# Fitting a minibinder to a hemerythrin-like protein

The surface in question is mostly helical, a mix of hydrophobic and polar side chains bordered by proline-containing loops. It belongs to a hemerythrin-like domain-containing protein from Oceanospirillales, and a 75-residue minibinder covers it, mainly with its first and fourth helices.

Target sequence: MANQLNPSVIPQVALDFMNEDHGEAVELVNQLLIAIESDSSTKVSELLKAFFEHNQEHFAREEEQMIRVNFPPYSCHKGEHERVLEEMKTVISEWEASEDRSALQSYLTDTVANWLVNHISTMDTVTAMFVRQHS

Starting binder: MKIFEFIFDLAEKYNDDDYEANKEYIKEEGKEQLKKVDIDEDTEYQSKEYGMSYETAKEFVEAAVEIVESILENQ

The two are predicted to dock like this:
């Protein structure tokens, strides 16, 4: 019943804005998980759009910093962002076509949750440290 | 040991209130931990985790090692 992501498992990185954006992403995931259990498909759709836009803006903020400091593996990090946004667009399209709550729940609790921890622990940690050193 | 676990530990030490007092310890510990990194093992792990090609994963792992070495040298 409690399918909420625990914010404490999300690693902290060397830049405050990234930690704030990551926290907001987790908050949106948890709001989505609550909304999936409700009768309101409209609320789920609104939260999915908000979640996509938040991540799009967050990725753009990170990429701007990577460009500013000439971060060596920029292409690899940006490529992963592009992959995730395309995956998310597909999931949103499938939701709009089918409103399959079980499939959306699995995407959030398994795919998104695992990706957040792994991506933040690896690419974001290196990026934040490099950006901080070149500030 | 996985390079990113090491990088995470290092980032926490850089955020320590006593960073300047710990600076030489961080540098020496960092050098010892880098010696323990198996780039091929870490690359294979990251390739499986991200579903990216081995070549792409290796590029990122090697860049991460170089970044850490640079940070440790420029303290």
């Amino acid at each position: 019943m409690a399918n909420q992501l625990n914010p404490s498992v999300i690693p902290q990185v060397a830049l405050d804005f990234m930690n704030e954006d990551h926290g907001e992403a987790v908050e949106l995931v948890n709001q989505l998980l609550i909304a999936i259990e409700s009768d309101s498909s409209t609320k789920v759709s609104e939260l999915l759009k908000a979640f996509f836009e938040h991540n799009q803006e967050h990725f753009a903020r990170e990429e701007e910093q990577m460009i500013r400091v000439n971060f060596p593996p920029y292409s690899c990090h940006k490529g992963e962002h592009e992959r995730v946004l395309e995956e998310m667009k597909t999931v949103i399209s499938e939701w709009e076509a089918s409103e399959d709550r079980s499939a959306l729940q699995s995407y959030l609790t398994d795919t998104v949750a695992n990706w957040l921890v792994n991506h933040i622990s690896t690419m974001d940690t290196v990026t934040a440290m490099f950006v901080r050193q070149h500030s | 040991m996985k390079i990113f676990e090491f990088i995470f530990d290092l980032a926490e030490k850089y955020n320590d209130d006593d960073y300047e007092a710990n600076k030489e310890y961080i540098k020496e510990e960092g050098k010892e931990q880098l010696k323990k990194v198996d780039i091929d093992e870490d690359t294979e792990y990251q390739s499986k985790e991200y579903g990216m090609s081995y070549e792409t994963a290796k590029e990122f792992v090697e860049a991460a090692v170089e970044i850490v070495e640079s940070i440790l040298e420029n303290q």

All structures and binding effects here are computed, not measured. At each step, a script makes one or more substitutions in the baseline, the best design so far.

## Helix 4 and its neighbors

Step 1 is I71H, near the end of helix 4. Benchmarked against the baseline, it ranks lower for predicted binding. The isoleucine rests against the target's M129 and Q133, while the histidine variant cannot be placed reliably. A polar ring may be a poor partner for the methionine.

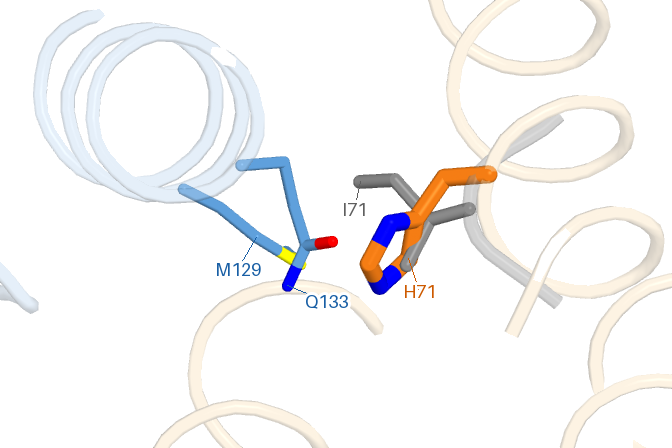
I71H overlaid on the earlier pose, with the old side chain in gray, the new one in orange, and target residues M129 and Q133 in blue. In every panel, a dashed line is a polar contact in that particular model; the discussion ignores those that don't recur across predictions.

Step 2 tests F60V, also on helix 4, and its predicted binding is judged worse. The phenylalanine sits against the target's P73, C76 and M123. The variant's position is uncertain, but valine is probably too short to span this nonpolar patch.

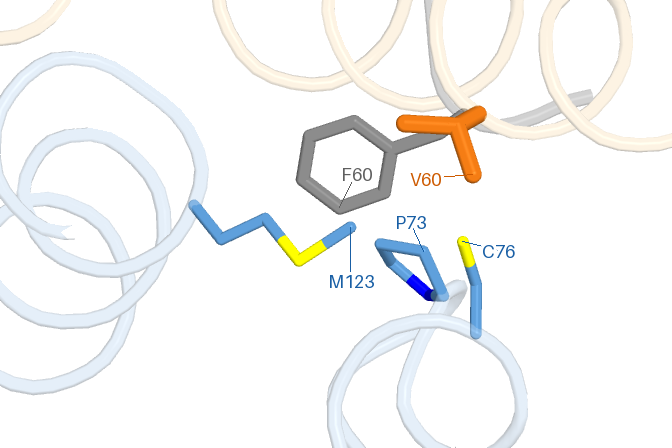
F60V overlaid on the earlier pose, beside target residues P73, C76 and M123.

Step 3 is I7V+F60M. All told, it is predicted to bind about as well as the baseline, which stays. I7, on helix 1, originally touches the target's V126 and M129, and neither new side chain can be located with confidence. Long, flexible methionine may stand in for phenylalanine better than valine does, though the paired change clouds that reading.

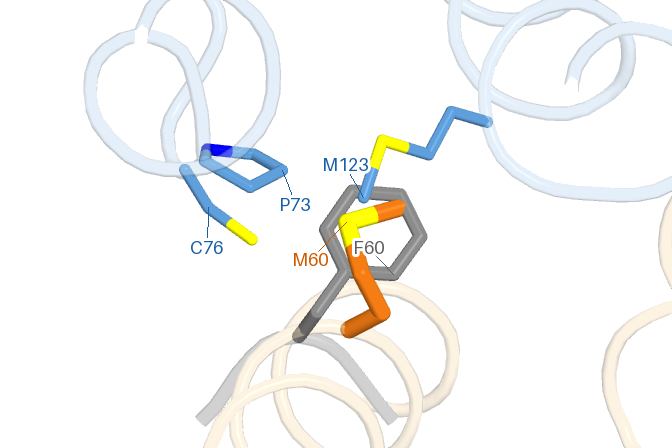
F60M with target residues P73, C76 and M123.

## The aromatics of helices 1 and 3

Step 4 makes F4L on helix 1, which would probably compromise binding. F4 lies across the target's T122 and V126, and the variant has no dependable pose. Leucine is still hydrophobic, so the ring's size or flat face may be what counts.

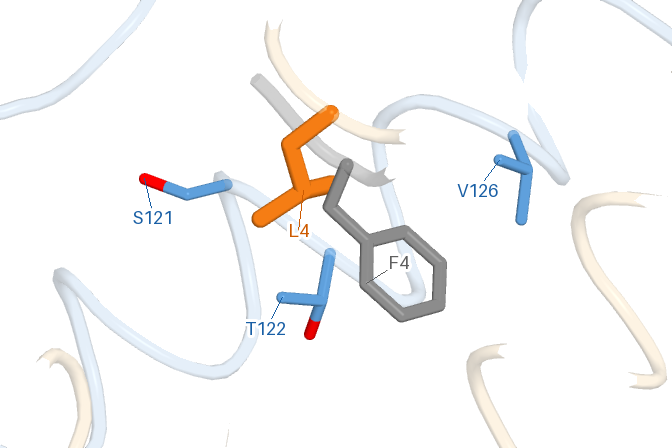
F4L with target residues S121, T122 and V126.

Step 5 evaluates F4Q+Y50N, and the result is a looser predicted binder. Both F4 and helix 3's Y50, which leans on the target's N118, become smaller polar amides. Lost packing is a plausible cause, but the complex is too uncertain to show it, and the two effects cannot be separated.

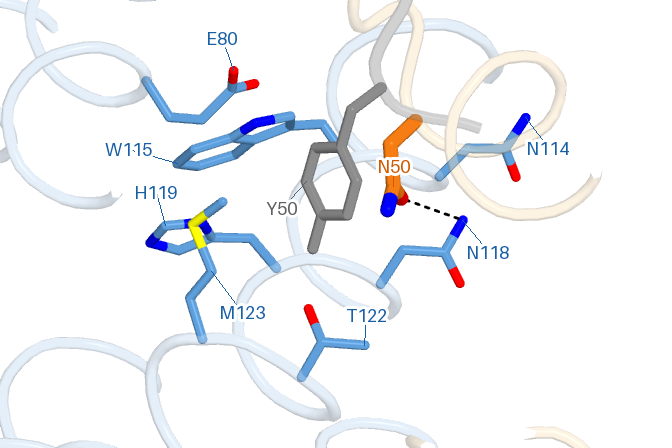
Y50N amid target residues including N118, T122 and M123.

## The edges of helix 4

Step 6 brings S70E, and the predicted effect is favorable, making this the new baseline. The serine has no consistent partner, while the longer glutamate just grazes the target's Q133 and H134. Meanwhile, binder N15 loses its hydrogen bond to target R132, and binder I67 leaves target P73. Glutamate may suit this polar edge, but these contacts do not really explain the gain.

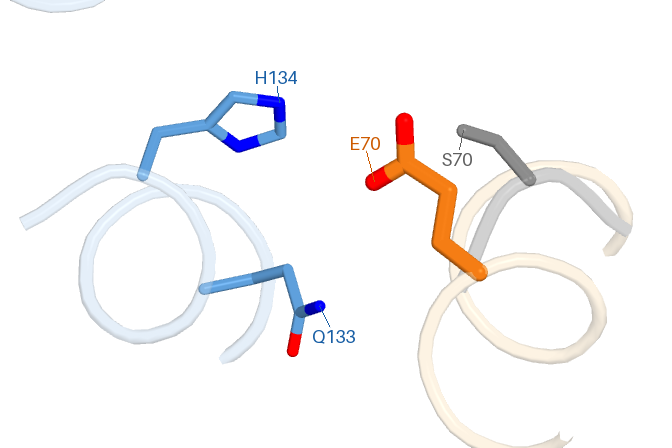
S70E with target residues Q133 and H134.

Step 7, E59I, ranks above the baseline for predicted binding and is kept. The glutamate only brushes the target's P73 and C76, whereas isoleucine settles against P73. A hydrocarbon side chain is likely a better match for the proline ring than a charge. On helix 1, A11 also gains contact with target A14, and Y14 a hydrogen bond to target Q133.

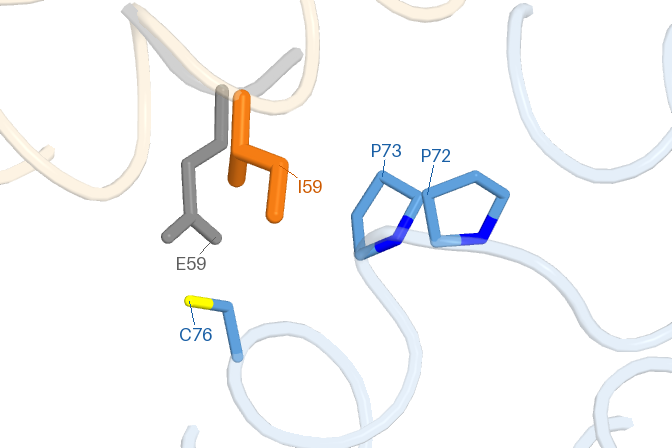
E59I with target residues P72, P73 and C76.

## The middle of the interface

Step 8 tests Y50Q+A64F, and its predicted binding is judged far worse. In the baseline, Y50 meets the target's N118 and T122, and A64 on helix 4 meets V126. No trustworthy pose emerges for the variant. Removing one ring may cost packing and adding the other may cause crowding, and either could account for the drop.

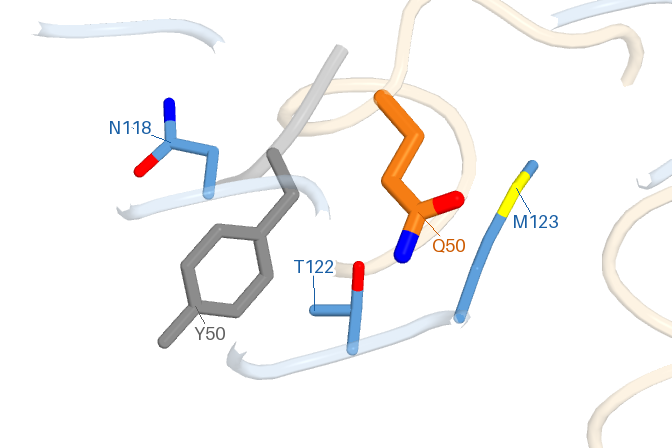
Y50Q overlaid on the earlier pose, beside target residues N118, T122 and M123.

## Along helices 1 and 4

Step 9 is N15V, on helix 1. All told, it binds more strongly in the prediction and becomes the baseline. The asparagine's hydrogen bond to the backbone of target V13 gives way to valine packing against Q12, while binder A11 loses touch with target A14. That bond may have been worth little, since water competes for polar groups at an interface's rim.

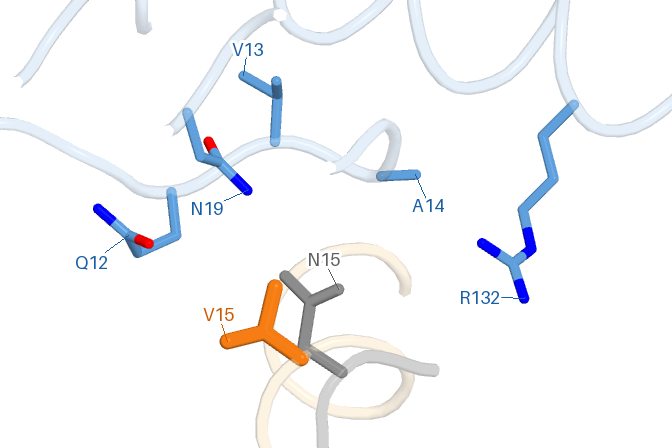
N15V with target residues Q12, V13, A14, N19 and R132.

Step 10 makes A11K+E70Q, which would probably weaken binding. Where alanine touches the target's V13, lysine reaches Q12, V13, A14 and M129 and hydrogen-bonds to the Q12 backbone. However, E70 hydrogen-bonds to target H134 in the current baseline, and glutamine only skims that area. Binder Y14 also loses its packing on M129 and R132 as binder V15 moves to them from Q12. These losses, or the cost of confining a charged lysine, may outweigh the added contacts.

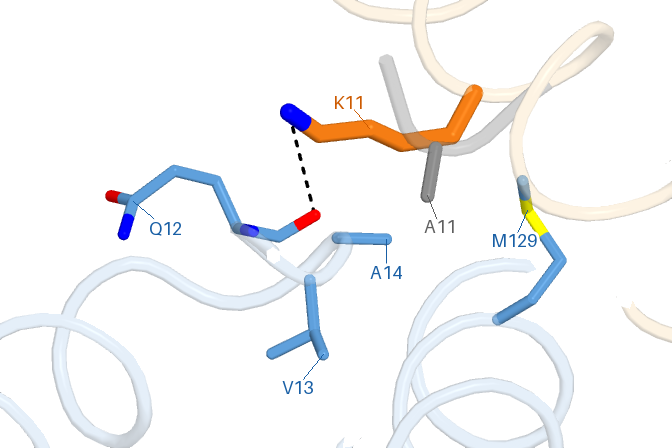
A11K with target residues Q12, V13, A14 and M129.

Step 11 evaluates Y14F+F60I, giving a far looser predicted binder. F60 by now nestles among the target's F71, P73, H77, M123 and V126, while isoleucine reaches only C76 and M123. F14 stays against target M129 but lacks tyrosine's hydrogen bond to Q133, although its backbone bonds to R132. An underfilled site at position 60 would agree with step 2, but either substitution could contribute.

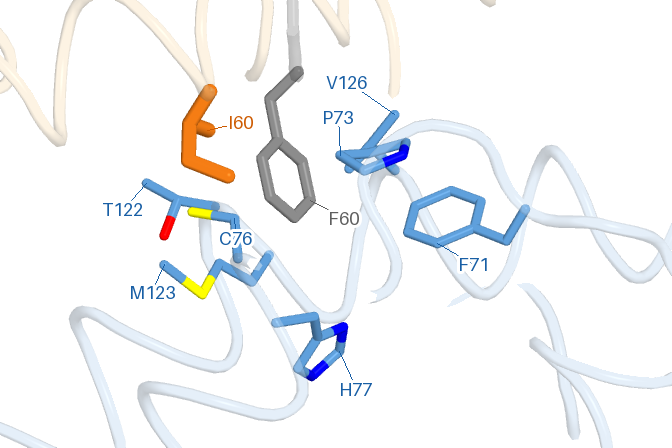
F60I among target residues including F71, P73, C76, H77 and M123.

Step 12 brings F4A+N74S, and the predicted effect is strongly unfavorable. Alanine gives up the ring's packing on the target's T122 and V126, scarcely reaching S121 and T122, and the whole binder shifts. Position 74, in the loop after helix 4, has only a glancing contact with target Q133 either way. Given step 4, the missing ring is the likelier cause.

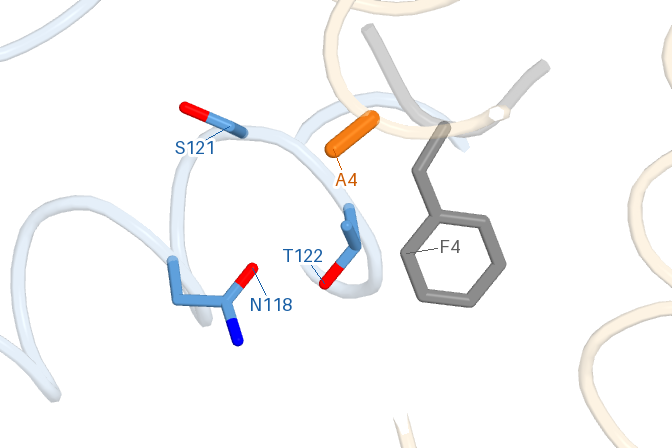
F4A with the old binder overlaid on the new pose, beside target residues N118, S121 and T122.

Step 13, L10F+I71S, ranks below the baseline for predicted binding. On helix 1, F10 rests on the target's M129, which leucine hardly reaches. S71 trades isoleucine's packing on target Q133 for a hydrogen bond, and the backbone of binder I67 bonds to Q133 too. The contacts do not explain the decline, though together with step 1 it suggests that position 71 prefers a hydrophobic residue.

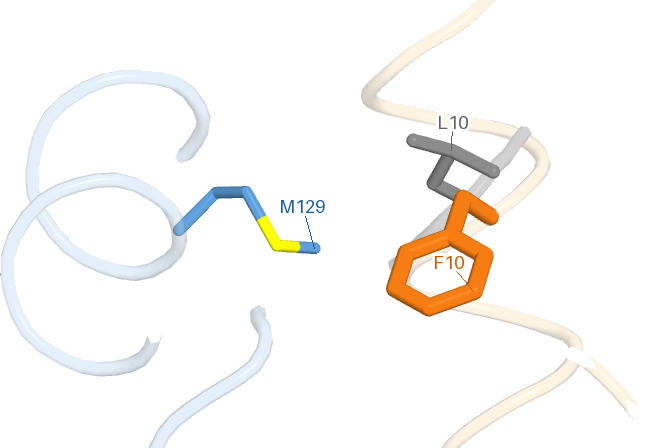
L10F with target residue M129.

Step 14 tests V15T+I67F, and its predicted binding is judged much worse. Threonine loses valine's contact with the target's Q12 and only brushes R132. On helix 4, F67 keeps target M129 and F130 but leaves V126 for Q133 and H134. The ring may fit less neatly than isoleucine, though the extra polarity at position 15 could also matter.

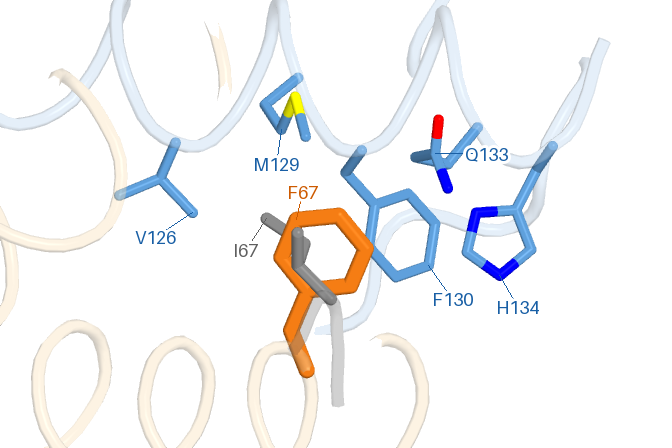
I67F with target residues V126, M129, F130, Q133 and H134.

Step 15 is F8L+Y14L, both on helix 1. All told, it is predicted to bind more strongly, and both are carried forward. L8 keeps the target's P11 and swaps S121 for T125. L14 keeps M129 but gives up R132 and the hydrogen bond to Q133. Binder I7 and A64 gain contact with target V126, A11 moves from target V13 to A14, and V15 and E66 lose their packing. The smaller leucines may let the helices seat better, though neither can be credited alone.

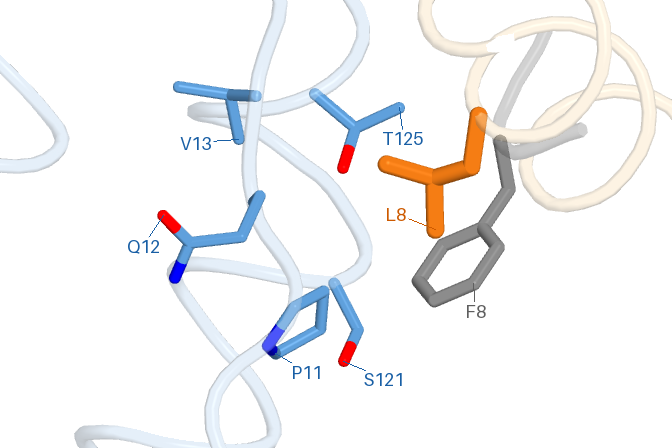
F8L with target residues P11, Q12, V13, S121 and T125.

## The rings facing target T122 and M123

Step 16 makes F60A, which would probably compromise binding severely. A methyl group replaces the ring that spans the target's F71, P73, H77, M123 and V126, and the binder no longer finds a convincing pose. With nothing else changed, this is strong evidence that the modelled interface depends on bulk here.

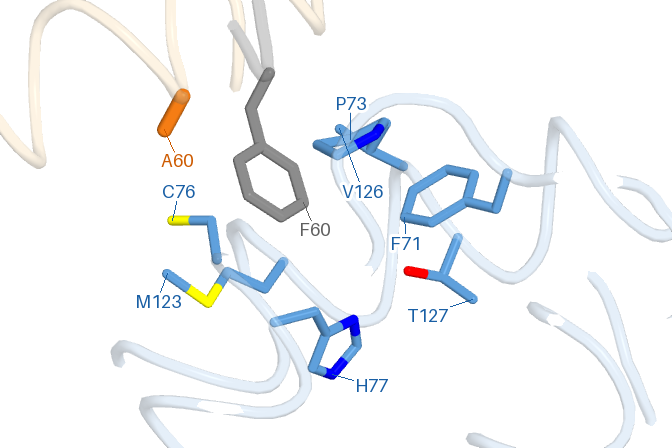
F60A among target residues including F71, P73, H77, M123 and V126.

Step 17 evaluates Y50L, and the result is a far looser predicted binder. Tyrosine covers the target's N118, S121 and T122, while leucine retains only T122. A broad ring with a polar tip seems better suited to this polar stretch, in line with the paired losses in steps 5 and 8.

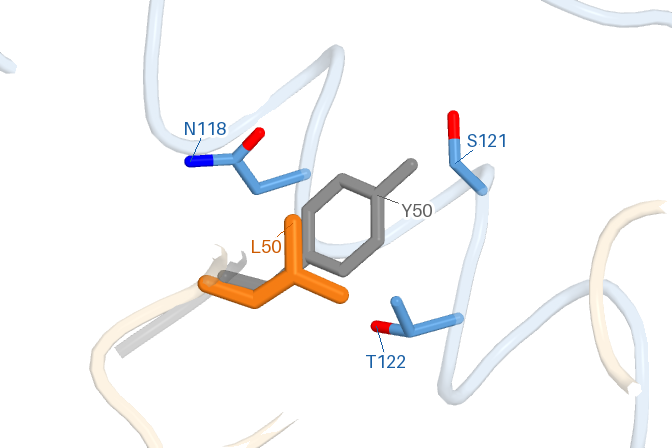
Y50L with target residues N118, S121 and T122.

## The whole interface

The best design is the one from step 15. It carries F8L+Y14L+N15V+E59I+S70E, ranks far above the start for predicted binding, and has a confidently modelled interface.

Final binder: MKIFEFILDLAEKLVDDDYEANKEYIKEEGKEQLKKVDIDEDTEYQSKEYGMSYETAKIFVEAAVEIVEEILENQ

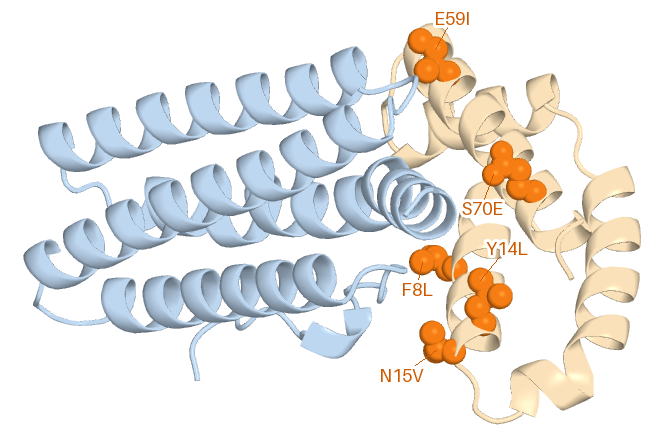
The final complex, with the target in pale blue, the binder in pale orange, and the side chains that differ from the start as orange spheres.

The predictions favor a binder with three aromatic anchors: F4 on the target's T122 and V126, Y50 across N118, S121 and T122, and F60 among F71, P73, H77, M123 and V126. Every variant that replaces one fares worse, except the one pairing methionine at 60 with I7V.

Around these anchors, the predictions favor aliphatic side chains: I59 against target P73, I67 and I71 against M129 and Q133, and leucines at 8 and 14, tested only as a pair. At the rim they prefer valine at 15 and glutamate at 70, although neither holds a steady contact in the final model.

The clearest things to avoid are smaller side chains at the anchors and polar residues at 71. Phenylalanine at 64 or 67 and lysine at 11 are also suspect, on the weaker evidence of paired substitutions. On this surface, the predictions tend to reward well-fitted packing more than extra hydrogen bonds.